A glutamate in a loop of the target, an RNA-binding S4 domain-containing protein from Rhodospirillales, lay between residues from two heavy-chain loops of the starting antibody Fv. All structures and rankings here were computed, and no affinity was measured.

Target sequence: MEALRIDKWLWFARFCKSRSLAQHLLAEGGVILNERPVVKASATVRSGDELIFRQGRAWRRVLVLDLGHRRGPAPEAQGLYRELAAPEAATDPWEWPPALPFPTSDSPPGGTRRKP

Starting Fv: VH: DVKLVESGGGLVKLGGSLKLSCAASGFTFDEYSMSWVRQTPEKRLELVATISLLGENTYHPDTMKGRFTISRDNAKNTLYLQMSSLKSEDTALYYCARKVGPFVLAIGYWGQGTTLTVSS VL: DVVMTQTPLSLPVSLGDPASISCRSSQSLLLSNGYIELHWYLQKPGQSPKLLIYKVSKRASGVPDKFSGSGSGTDFTLKISRVEAEDQGVYFCSQNLYDPITFGGGTKLEIK

A model of the two together, with the target as the first chain:
């Protein structure tokens, strides 16, 4: 099955405003793929993978439905994934990954923003 | 009220095959990855396999690859382990296991286990 | 595979005394961002393992505060402030930061 870089997918799905922010999130260990932290910036996803990541003050857990081919409008981006659990406030003891340093203004509904 | 019930264990000859089952209830089965973990007679714990919530991704440690296959049937809330080419070191108590929650990834729920004995 | 080494293998303790169990990993379990997946389990006689401590120091639901975990990098410790008969069993550390999940060899705690 085809694979896509996680930084690109996060950008396509509108979880990150830019690929640079997505790359920064990966470099800081802010993404968990199939229950393992992602440590390589070049890591990829396939349809059927699950991602956990912290966005602002919330945890997101999503199933990758489609890799997409571009950063489209919000309805197209929302078709790329399914929310596997309601976003959870990052007050849990396992909230170690830092929030993204800048707000993700194009975040899907339920995203949490963080201002500098 | 999370419940995991393993079955299908027994006595098997070297080189034989066996399929274990785990019936799951008390939670939405297709929202969790599932694992098999075994405990040897020496009480050592070893991961056998892990499967993603829809069954599209599986992991087997190198010592299990090619001999063991994890699978799931989400319509029946059932986890499986197909074992083949069984060796004496595969004698163990096999647990079905689930993580604590969607954002707490430590294993938190274990069944009572089903015993596999591999005889010569 | 990440090797988890527990010491001691057997821990006889007088009732009411403190106990300490060591777990060492063959490589660091601490990522640069502070993420860590080091857990402790207790298996009482005749029972399945139960989660005791997760992420080094977080007590699982219902676990009394006499259990505490600490450590970082490669060296981790579980402490029991006052051992009671119900604390007997085999204690396992476990990491699930790297594939495969691996467990320590266990420490059997017994009242002497």
């Amino acid at each position: 099955m085809e694979a896509l870089r996680i930084d690109k997918w996060l950008w396509f799905a509108r979880f990150c405003k830019s690929r640079s922010l997505a790359q920064h999130l990966l470099a800081e260990g802010g993404v968990i793929l199939n229950e393992r932290p992602v440590v390589k910036a070049s890591a990829t996803v396939r349809s059927g993978d699950e991602l956990i990541f912290r966005q602002g003050r919330a945890w997101r857990r999503v199933l990758v439905l489609d890799l997409g081919h571009r950063r489209g409008p919000a309805p197209e981006a929302q078709g790329l994934y399914r929310e596997l659990a309601a976003p959870e406030a990052a007050t849990d003891p396992w909230e170690w990954p830092p929030a993204l340093p800048f707000p993700t203004s194009d975040s899907p509904p339920g995203g949490t923003r963080r201002k500098p | 009220d999370v419940k995991l019930v393993e079955s299908g264990g027994g006595l098997v000859k070297l080189g034989g095959s066996l399929k274990l089952s785990c019936a799951a209830s008390g939670f939405t089965f297709d929202e969790y990855s599932m694992s098999w973990v075994r405990q040897t007679p020496e009480k050592r714990l070893e991961l056998v396999a892990t499967i993603s919530l829809l069954g599209e991704n599986t992991y087997h440690p190198d010592t299990m690859k090619g001999r063991f296959t994890i699978s799931r049937d989400n319509a029946k809330n059932t986890l499986y382990l197909q074992m083949s080419s069984l060796k004496s070191e595969d004698t163990a108590l096999y647990y079905c296991a689930r993580k604590v929650g969607p954002f707490v990834l430590a294993i938190g729920y274990w069944g009572q286990g089903t015993t596999l004995t591999v005889s010569s | 595979d990440v090797v988890m080494t527990q010491t001691p293998l057997s821990l006889p303790v007088s009732l009411g005394d403190p106990a300490s169990i060591s777990c060492r990993s063959s490589q660091s379990l601490l990522l640069s961002n502070g993420y860590i997946e080091l857990h402790w389990y207790l298996q009482k006689p005749g029972q399945s393992p139960k989660l005791l401590i997760y992420k080094v120091s977080k007590r699982a639901s219902g676990v009394p505060d006499k259990f505490s975990g600490s450590g970082s990098g490669t060296d981790f410790t579980l402490k029991i402030s006052r051992v009671e008969a119900e604390d007997q069993g085999v204690y396992f550390c476990s990491q699930n930061l790297y594939d495969p999940i691996t467990f320590g060899g266990g420490t059997k705690l017994e009242i002497k």

Numbering is sequential along each chain. The prefixes H: and L: mark the antibody's heavy and light chains, and unprefixed residues belong to the target. The glutamate, Glu35, was held by H:Ser33 and H:Lys99. Around it, CDR-H3 covered Ile32, Ile52, Trp59 and Arg61, while the light chain met Arg36, Pro37 and Val39. Each candidate was built on and compared with the best design so far, termed the reference.

The first candidate carried H:Leu105→His in CDR-H3, where the leucine rested against Ile32 and Glu35. It ranked far lower than the reference, and no reliable binding mode was obtained. A polar imidazole was probably a poor replacement for a hydrocarbon side chain beside Ile32.

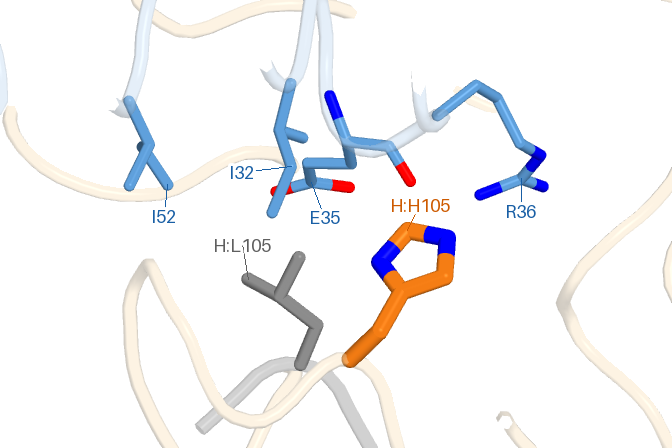
H:Leu105→His near Ile32, Glu35, Arg36 and Ile52, with the old side chain gray, the new one orange and target residues blue. Dashes in these pictures mark polar contacts in a single prediction; the text counts only contacts that most of the models share.

L:Lys58→Tyr changed a CDR-L2 residue that had no consistent contact with the target. The ranking was essentially unchanged, and the lysine was kept. The tyrosine found no stable partner either, which probably explained the indifference. The binding mode moved, with H:Asn57 gaining a hydrogen bond to the Gly48 backbone and H:Phe103 leaving Ala85.

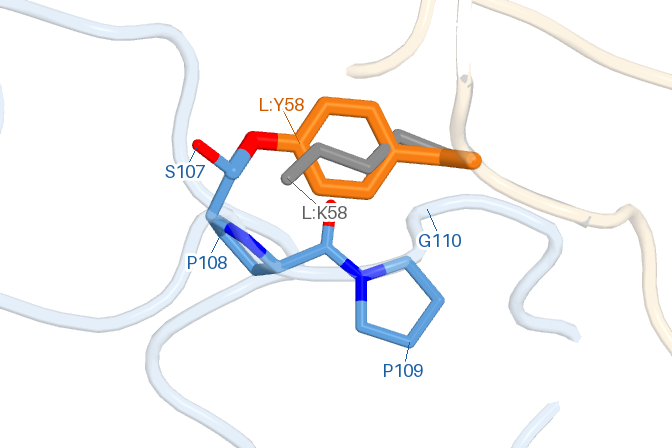
L:Lys58→Tyr, shown with Ser107, Pro108, Pro109 and Gly110.

H:Lys99→Tyr replaced the CDR-H3 lysine that formed a salt bridge with Glu35 while lying close to the like charge of Arg36. This candidate underperformed severely in silico and could not be placed on the target with confidence. The charge pair with Glu35 was apparently worth more than any relief from repulsion by Arg36, although the ring's bulk may also have interfered.

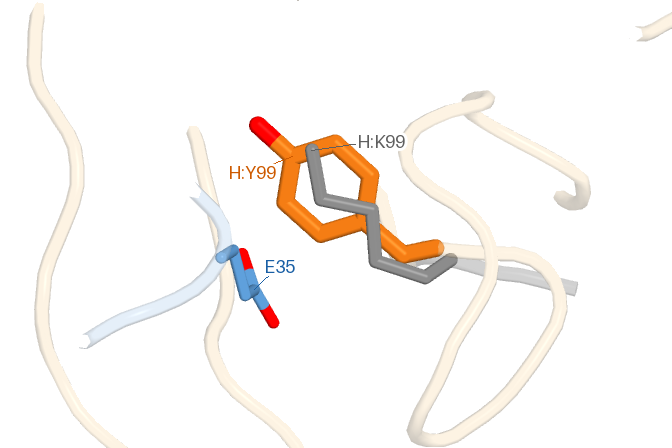
H:Lys99→Tyr beside Glu35.

In CDR-L3, L:Leu97→Glu altered a side chain that lay against Pro37. The substitution was expected to hurt, and the modelled complex was uncertain. A proline ring offers a nonpolar surface and nothing to compensate a carboxylate, so leucine was plausibly the better match.

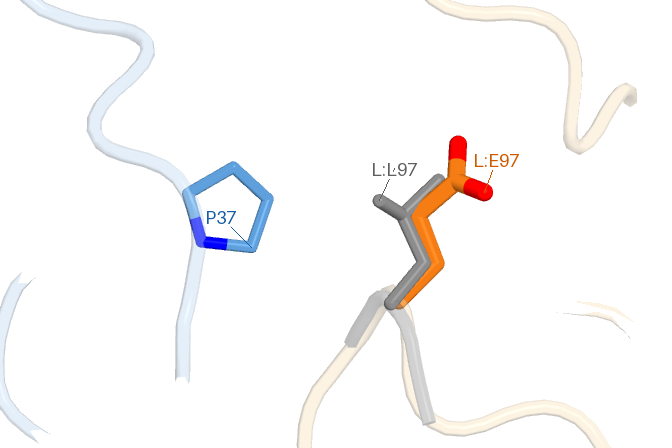
L:Leu97→Glu beside Pro37.

The next candidate combined H:Leu53→Met + H:Asn57→Phe + L:Tyr35→Lys + L:Asp99→Ile. In CDR-H2, H:Leu53 contacted Glu50 and Leu84, and H:Asn57 grazed Asn34, Gly48 and Asp49. L:Tyr35 leaned on Pro37 and Trp96, while L:Asp99 lay along Arg36 and formed a salt bridge with it. The combination ranked far lower and gave no dependable binding mode. Losing the salt bridge and exchanging an aromatic ring for a charge were both plausible costs, but no single substitution could be blamed.

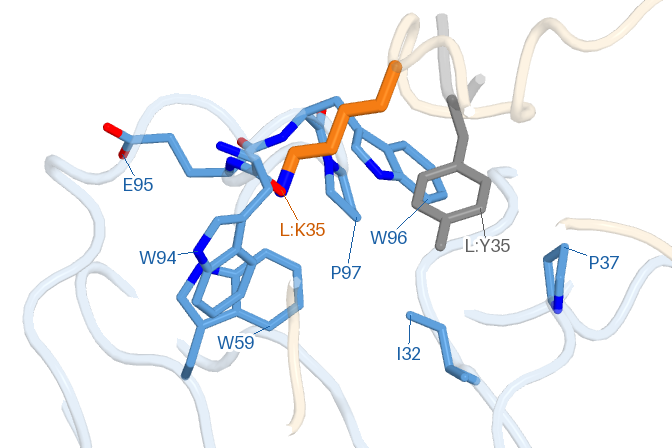
L:Tyr35→Lys, shown with Ile32, Pro37, Trp59, Trp94 and Trp96.

L:Gly34→Met added a side chain in CDR-L1, where the glycine only brushed Trp96. It was predicted to stabilize the complex, and this candidate became the reference. The methionine settled against Trp94, and its flexible, nonpolar chain probably covered aromatic surface that glycine could not reach. The antibody also repositioned: H:Asn57 gained a hydrogen bond to the Gly48 backbone, while those from H:Glu31 to Arg61 and from L:Asn33 to Glu28 were lost.

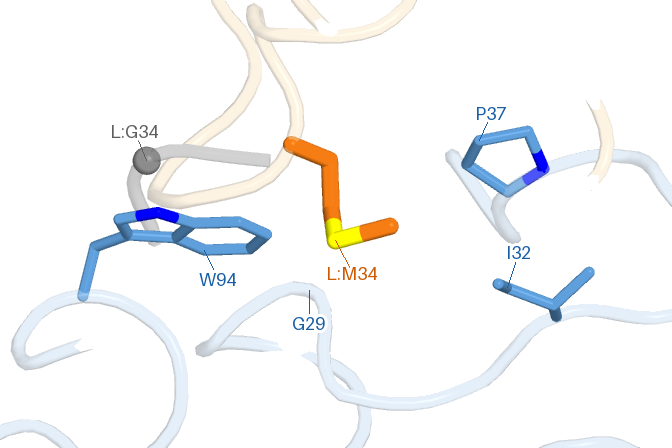
L:Gly34→Met, shown with Gly29, Ile32, Pro37 and Trp94.

H:Phe103→Lys exchanged a CDR-H3 ring nestled among Ile52, Trp59, Arg60, Arg61, Ala85 and Glu88. The candidate ranked lower. The lysine still reached Ile52 and Trp59, met Trp96 and formed a salt bridge with Glu88, but gave up Arg60, Arg61 and Ala85. As the complex rearranged, H:Lys99 lost its salt bridge with Glu35 and H:Pro102 its backbone hydrogen bond to Arg61. The new charge pair seemed unable to replace a broad ring that helped seat the loop.

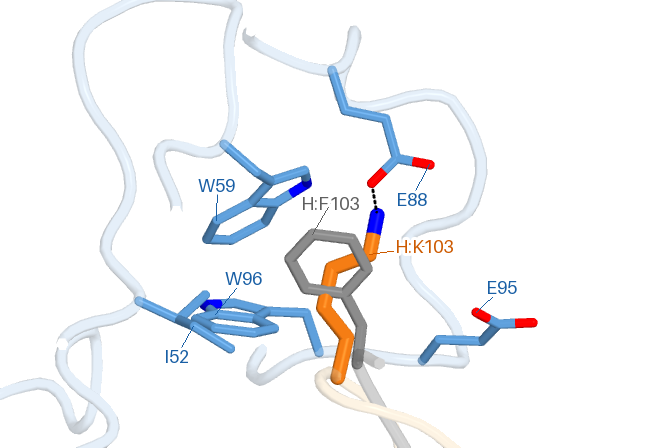
H:Phe103→Lys, shown with Ile52, Trp59, Glu88, Glu95 and Trp96.

L:Tyr35→Trp enlarged a CDR-L1 residue that, in the reference carrying L:Met34, no longer had a persistent target contact. It outperformed that reference in silico and was carried forward. The indole lay against Ile32, Ile52 and Trp59. The larger ring system probably let the light chain reach the hydrophobic patch already engaged by CDR-H3.

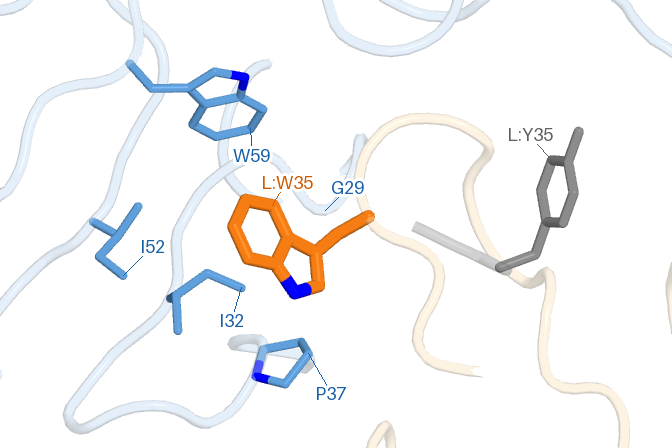
L:Tyr35→Trp, shown with Gly29, Ile32, Pro37, Ile52 and Trp59.

H:Ser52→Thr + H:Glu56→Thr + H:Leu105→Phe + L:Ile101→Thr were introduced together. H:Ser52, H:Glu56 and L:Ile101 made only glancing contact with Glu50, Gly48 and Arg36, respectively, and H:Leu105 now sat against Glu35 and Ile52. The candidate ranked higher, and all four substitutions entered the reference. H:Thr52 nestled against Glu35 and Glu50 and hydrogen-bonded to the latter, while H:Thr56 bonded to both Glu50 and the Gly48 backbone. H:Phe105 spanned Ile32, Glu35 and Ile52, and L:Thr101 had no lasting contact. Elsewhere, H:Leu54 met Leu84 and L:Leu31 met Pro37, but L:Lys55 lost a salt bridge with Glu95. Hydroxyl donors near an acidic residue and fuller hydrophobic coverage could both have contributed, though this candidate alone could not separate them.

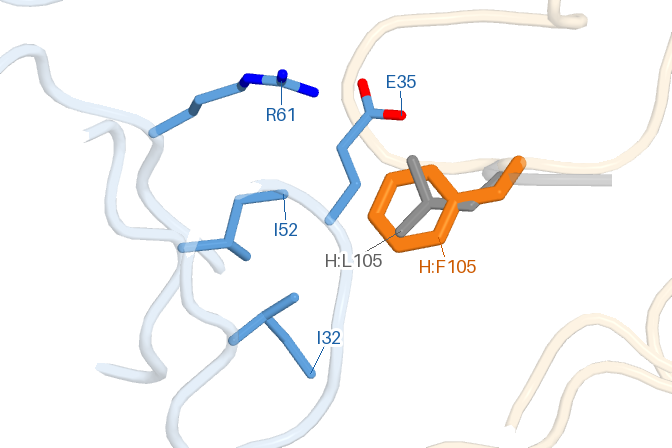
H:Leu105→Phe, shown with Ile32, Glu35, Ile52 and Arg61.

L:Ser32→Thr added a methyl group to a CDR-L1 residue that skimmed Glu28 and Gly29. The effect was predicted to be neutral, and the serine was retained. Threonine fitted more closely against both residues, but the extra contact was presumably too minor to matter.

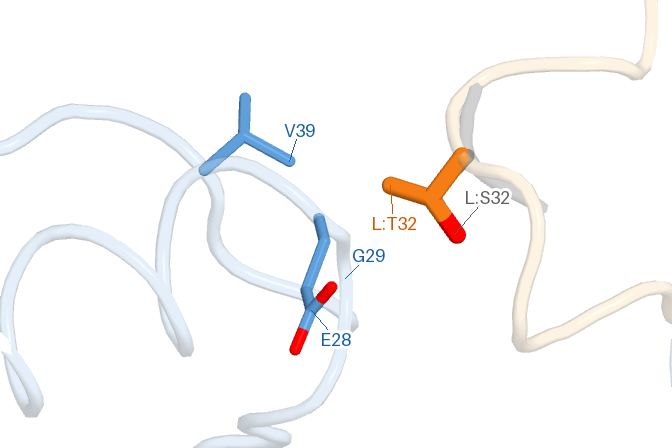
L:Ser32→Thr, shown with Glu28, Gly29 and Val39.

L:Asn96→Asp placed a negative charge at a CDR-L3 position with no regular target contact. The candidate ranked level with the reference and was not adopted. The aspartate came into marginal contact with Arg36 without forming a salt bridge. H:Tyr59 gained a hydrogen bond to Glu35 and contact with Glu35 and Arg36, and the contacts did not explain why this brought no advantage.

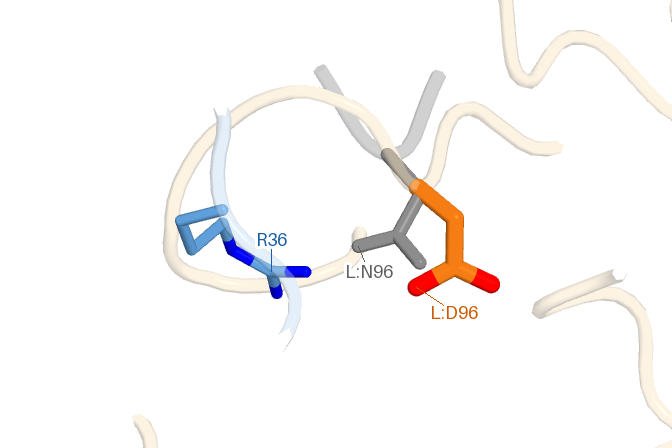
L:Asn96→Asp beside Arg36.

H:Pro102→Glu + H:Phe103→Gln + L:Asn33→Met + L:Leu97→Val altered CDR-H3 and two light-chain loops. H:Pro102 had touched Ala85 and bonded to Arg61 through its backbone, and H:Phe103 had filled the site between Ile52, Trp59 and Glu88. L:Asn33 had lightly touched Trp94, Glu95 and Trp96, and L:Leu97 had covered Pro37. The set was predicted to destabilize the complex strongly. H:Glu102 lay near the like charge of Glu88, and the other new side chains made only faint contacts. The binding mode shifted and H:Thr52 lost its bond to Glu50, although new hydrogen bonds formed to Asp49 and Arg36. Repulsion and lost nonpolar contact were likely causes, but their shares were unresolved.

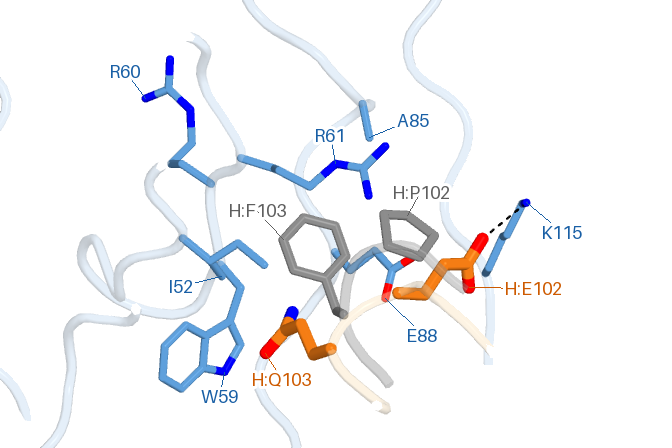
H:Pro102→Glu + H:Phe103→Gln, shown with Ile52, Trp59, Arg60, Arg61, Ala85 and Glu88.

H:Thr52→Glu changed the CDR-H2 residue that lay against Glu35 and Glu50 and hydrogen-bonded to Glu50. It underperformed in silico. The new glutamate formed a salt bridge with Arg61 but sat close to both target carboxylates. H:Thr56 lost its hydrogen bonds to Gly48 and Glu50, and H:Asn57 its bond to Asn34. Repulsion and disruption of this polar network probably outweighed the new charge pair.

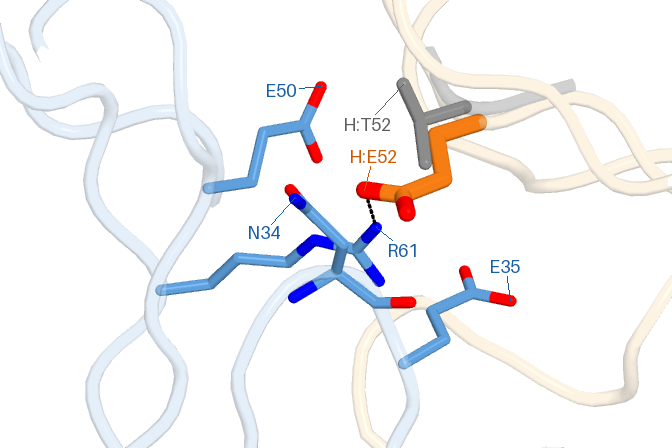
H:Thr52→Glu, shown with Asn34, Glu35, Glu50 and Arg61.

H:Phe105→Leu restored the original residue where the ring contacted Ile32, Glu35 and Ile52. The reversion ranked lower, indicating that the phenylalanine itself contributed in this background. Leucine kept Ile32 and Glu35 but touched Pro37 instead of Ile52, and H:Thr56 lost its bond to Glu50. Together with the histidine result, this suggested that the position needed both size and hydrophobicity, and that a ring alone was insufficient.

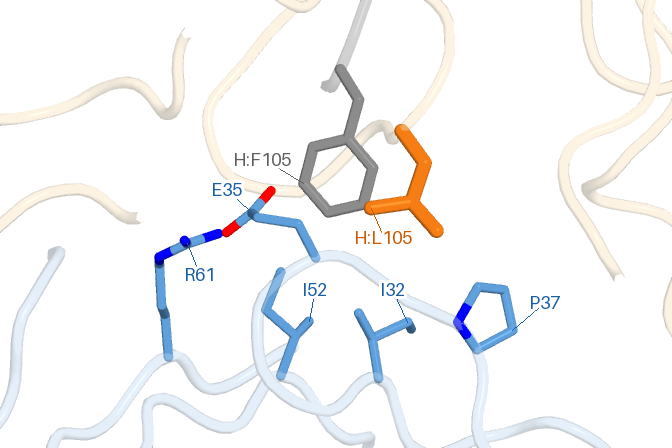
H:Phe105→Leu, shown with Ile32, Glu35, Pro37, Ile52 and Arg61.

H:Ser33→Gly + H:Thr52→Val + H:Phe105→Asp + L:Leu97→Arg replaced the hydroxyls bonded to Glu35 and Glu50, the ring over Ile32 and Ile52, and the leucine on Pro37. This combination was expected to hurt considerably. In a displaced binding mode, H:Gly33 bonded to Glu35 through its backbone, and H:Val52 touched Asn34 and Glu50 without a hydrogen bond. H:Asp105 left the isoleucines for a salt bridge with Arg36, which L:Arg97 merely grazed. CDR-H2 gained backbone bonds to Glu50, but H:Thr56, H:Asn57 and H:Pro102 lost their bonds to Glu50, Asn34 and Arg61, respectively. Charging two hydrophobic positions was a plausible cost, though the individual effects were not isolated.

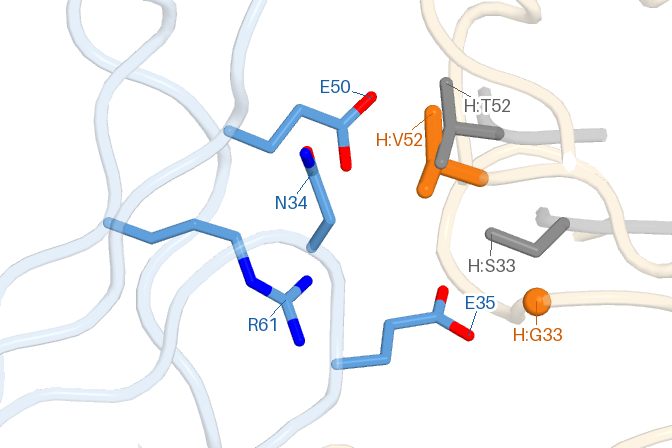
H:Ser33→Gly + H:Thr52→Val, shown with Asn34, Glu35, Glu50 and Arg61.

The best design overall carried H:Ser52→Thr + H:Glu56→Thr + H:Leu105→Phe + L:Gly34→Met + L:Tyr35→Trp + L:Ile101→Thr. It ranked far higher than the starting Fv, with a confidently predicted interface. In this model, L:Met34 lay against Glu28, Trp59 and Trp96, L:Lys55 touched Trp94, and L:Lys58 formed a salt bridge with Asp92.

Final Fv: VH: DVKLVESGGGLVKLGGSLKLSCAASGFTFDEYSMSWVRQTPEKRLELVATITLLGTNTYHPDTMKGRFTISRDNAKNTLYLQMSSLKSEDTALYYCARKVGPFVFAIGYWGQGTTLTVSS VL: DVVMTQTPLSLPVSLGDPASISCRSSQSLLLSNMWIELHWYLQKPGQSPKLLIYKVSKRASGVPDKFSGSGSGTDFTLKISRVEAEDQGVYFCSQNLYDPTTFGGGTKLEIK

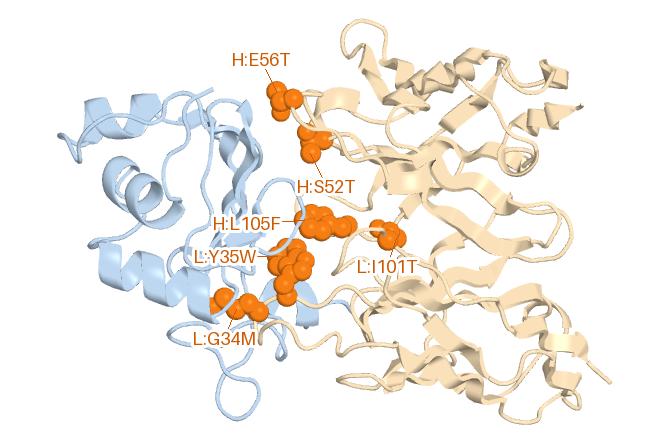
The final complex, with the target in pale blue, the antibody in pale orange and side chains that differ from the start as orange spheres.

Overall, the predictions favored large hydrophobic side chains over Ile32, Ile52 and Trp59, supplied by H:Phe103, H:Phe105 and L:Trp35, with L:Met34 near the target's tryptophans and L:Leu97 on Pro37. They also favored a positive charge at H:99 to pair with Glu35. Small hydroxyl side chains at H:33, H:52 and H:56 suited Glu35 and Glu50, and L:Asp99 complemented Arg36, although these were mostly tested in combination. The changes to avoid, by the same predictions, were removing the lysine partner of Glu35, placing an acid between Glu35 and Glu50, and putting polar or charged groups at H:103, H:105 or L:97. No candidate that traded nonpolar contact or hydrogen bonds for a new salt bridge at its substituted position was predicted to bind better.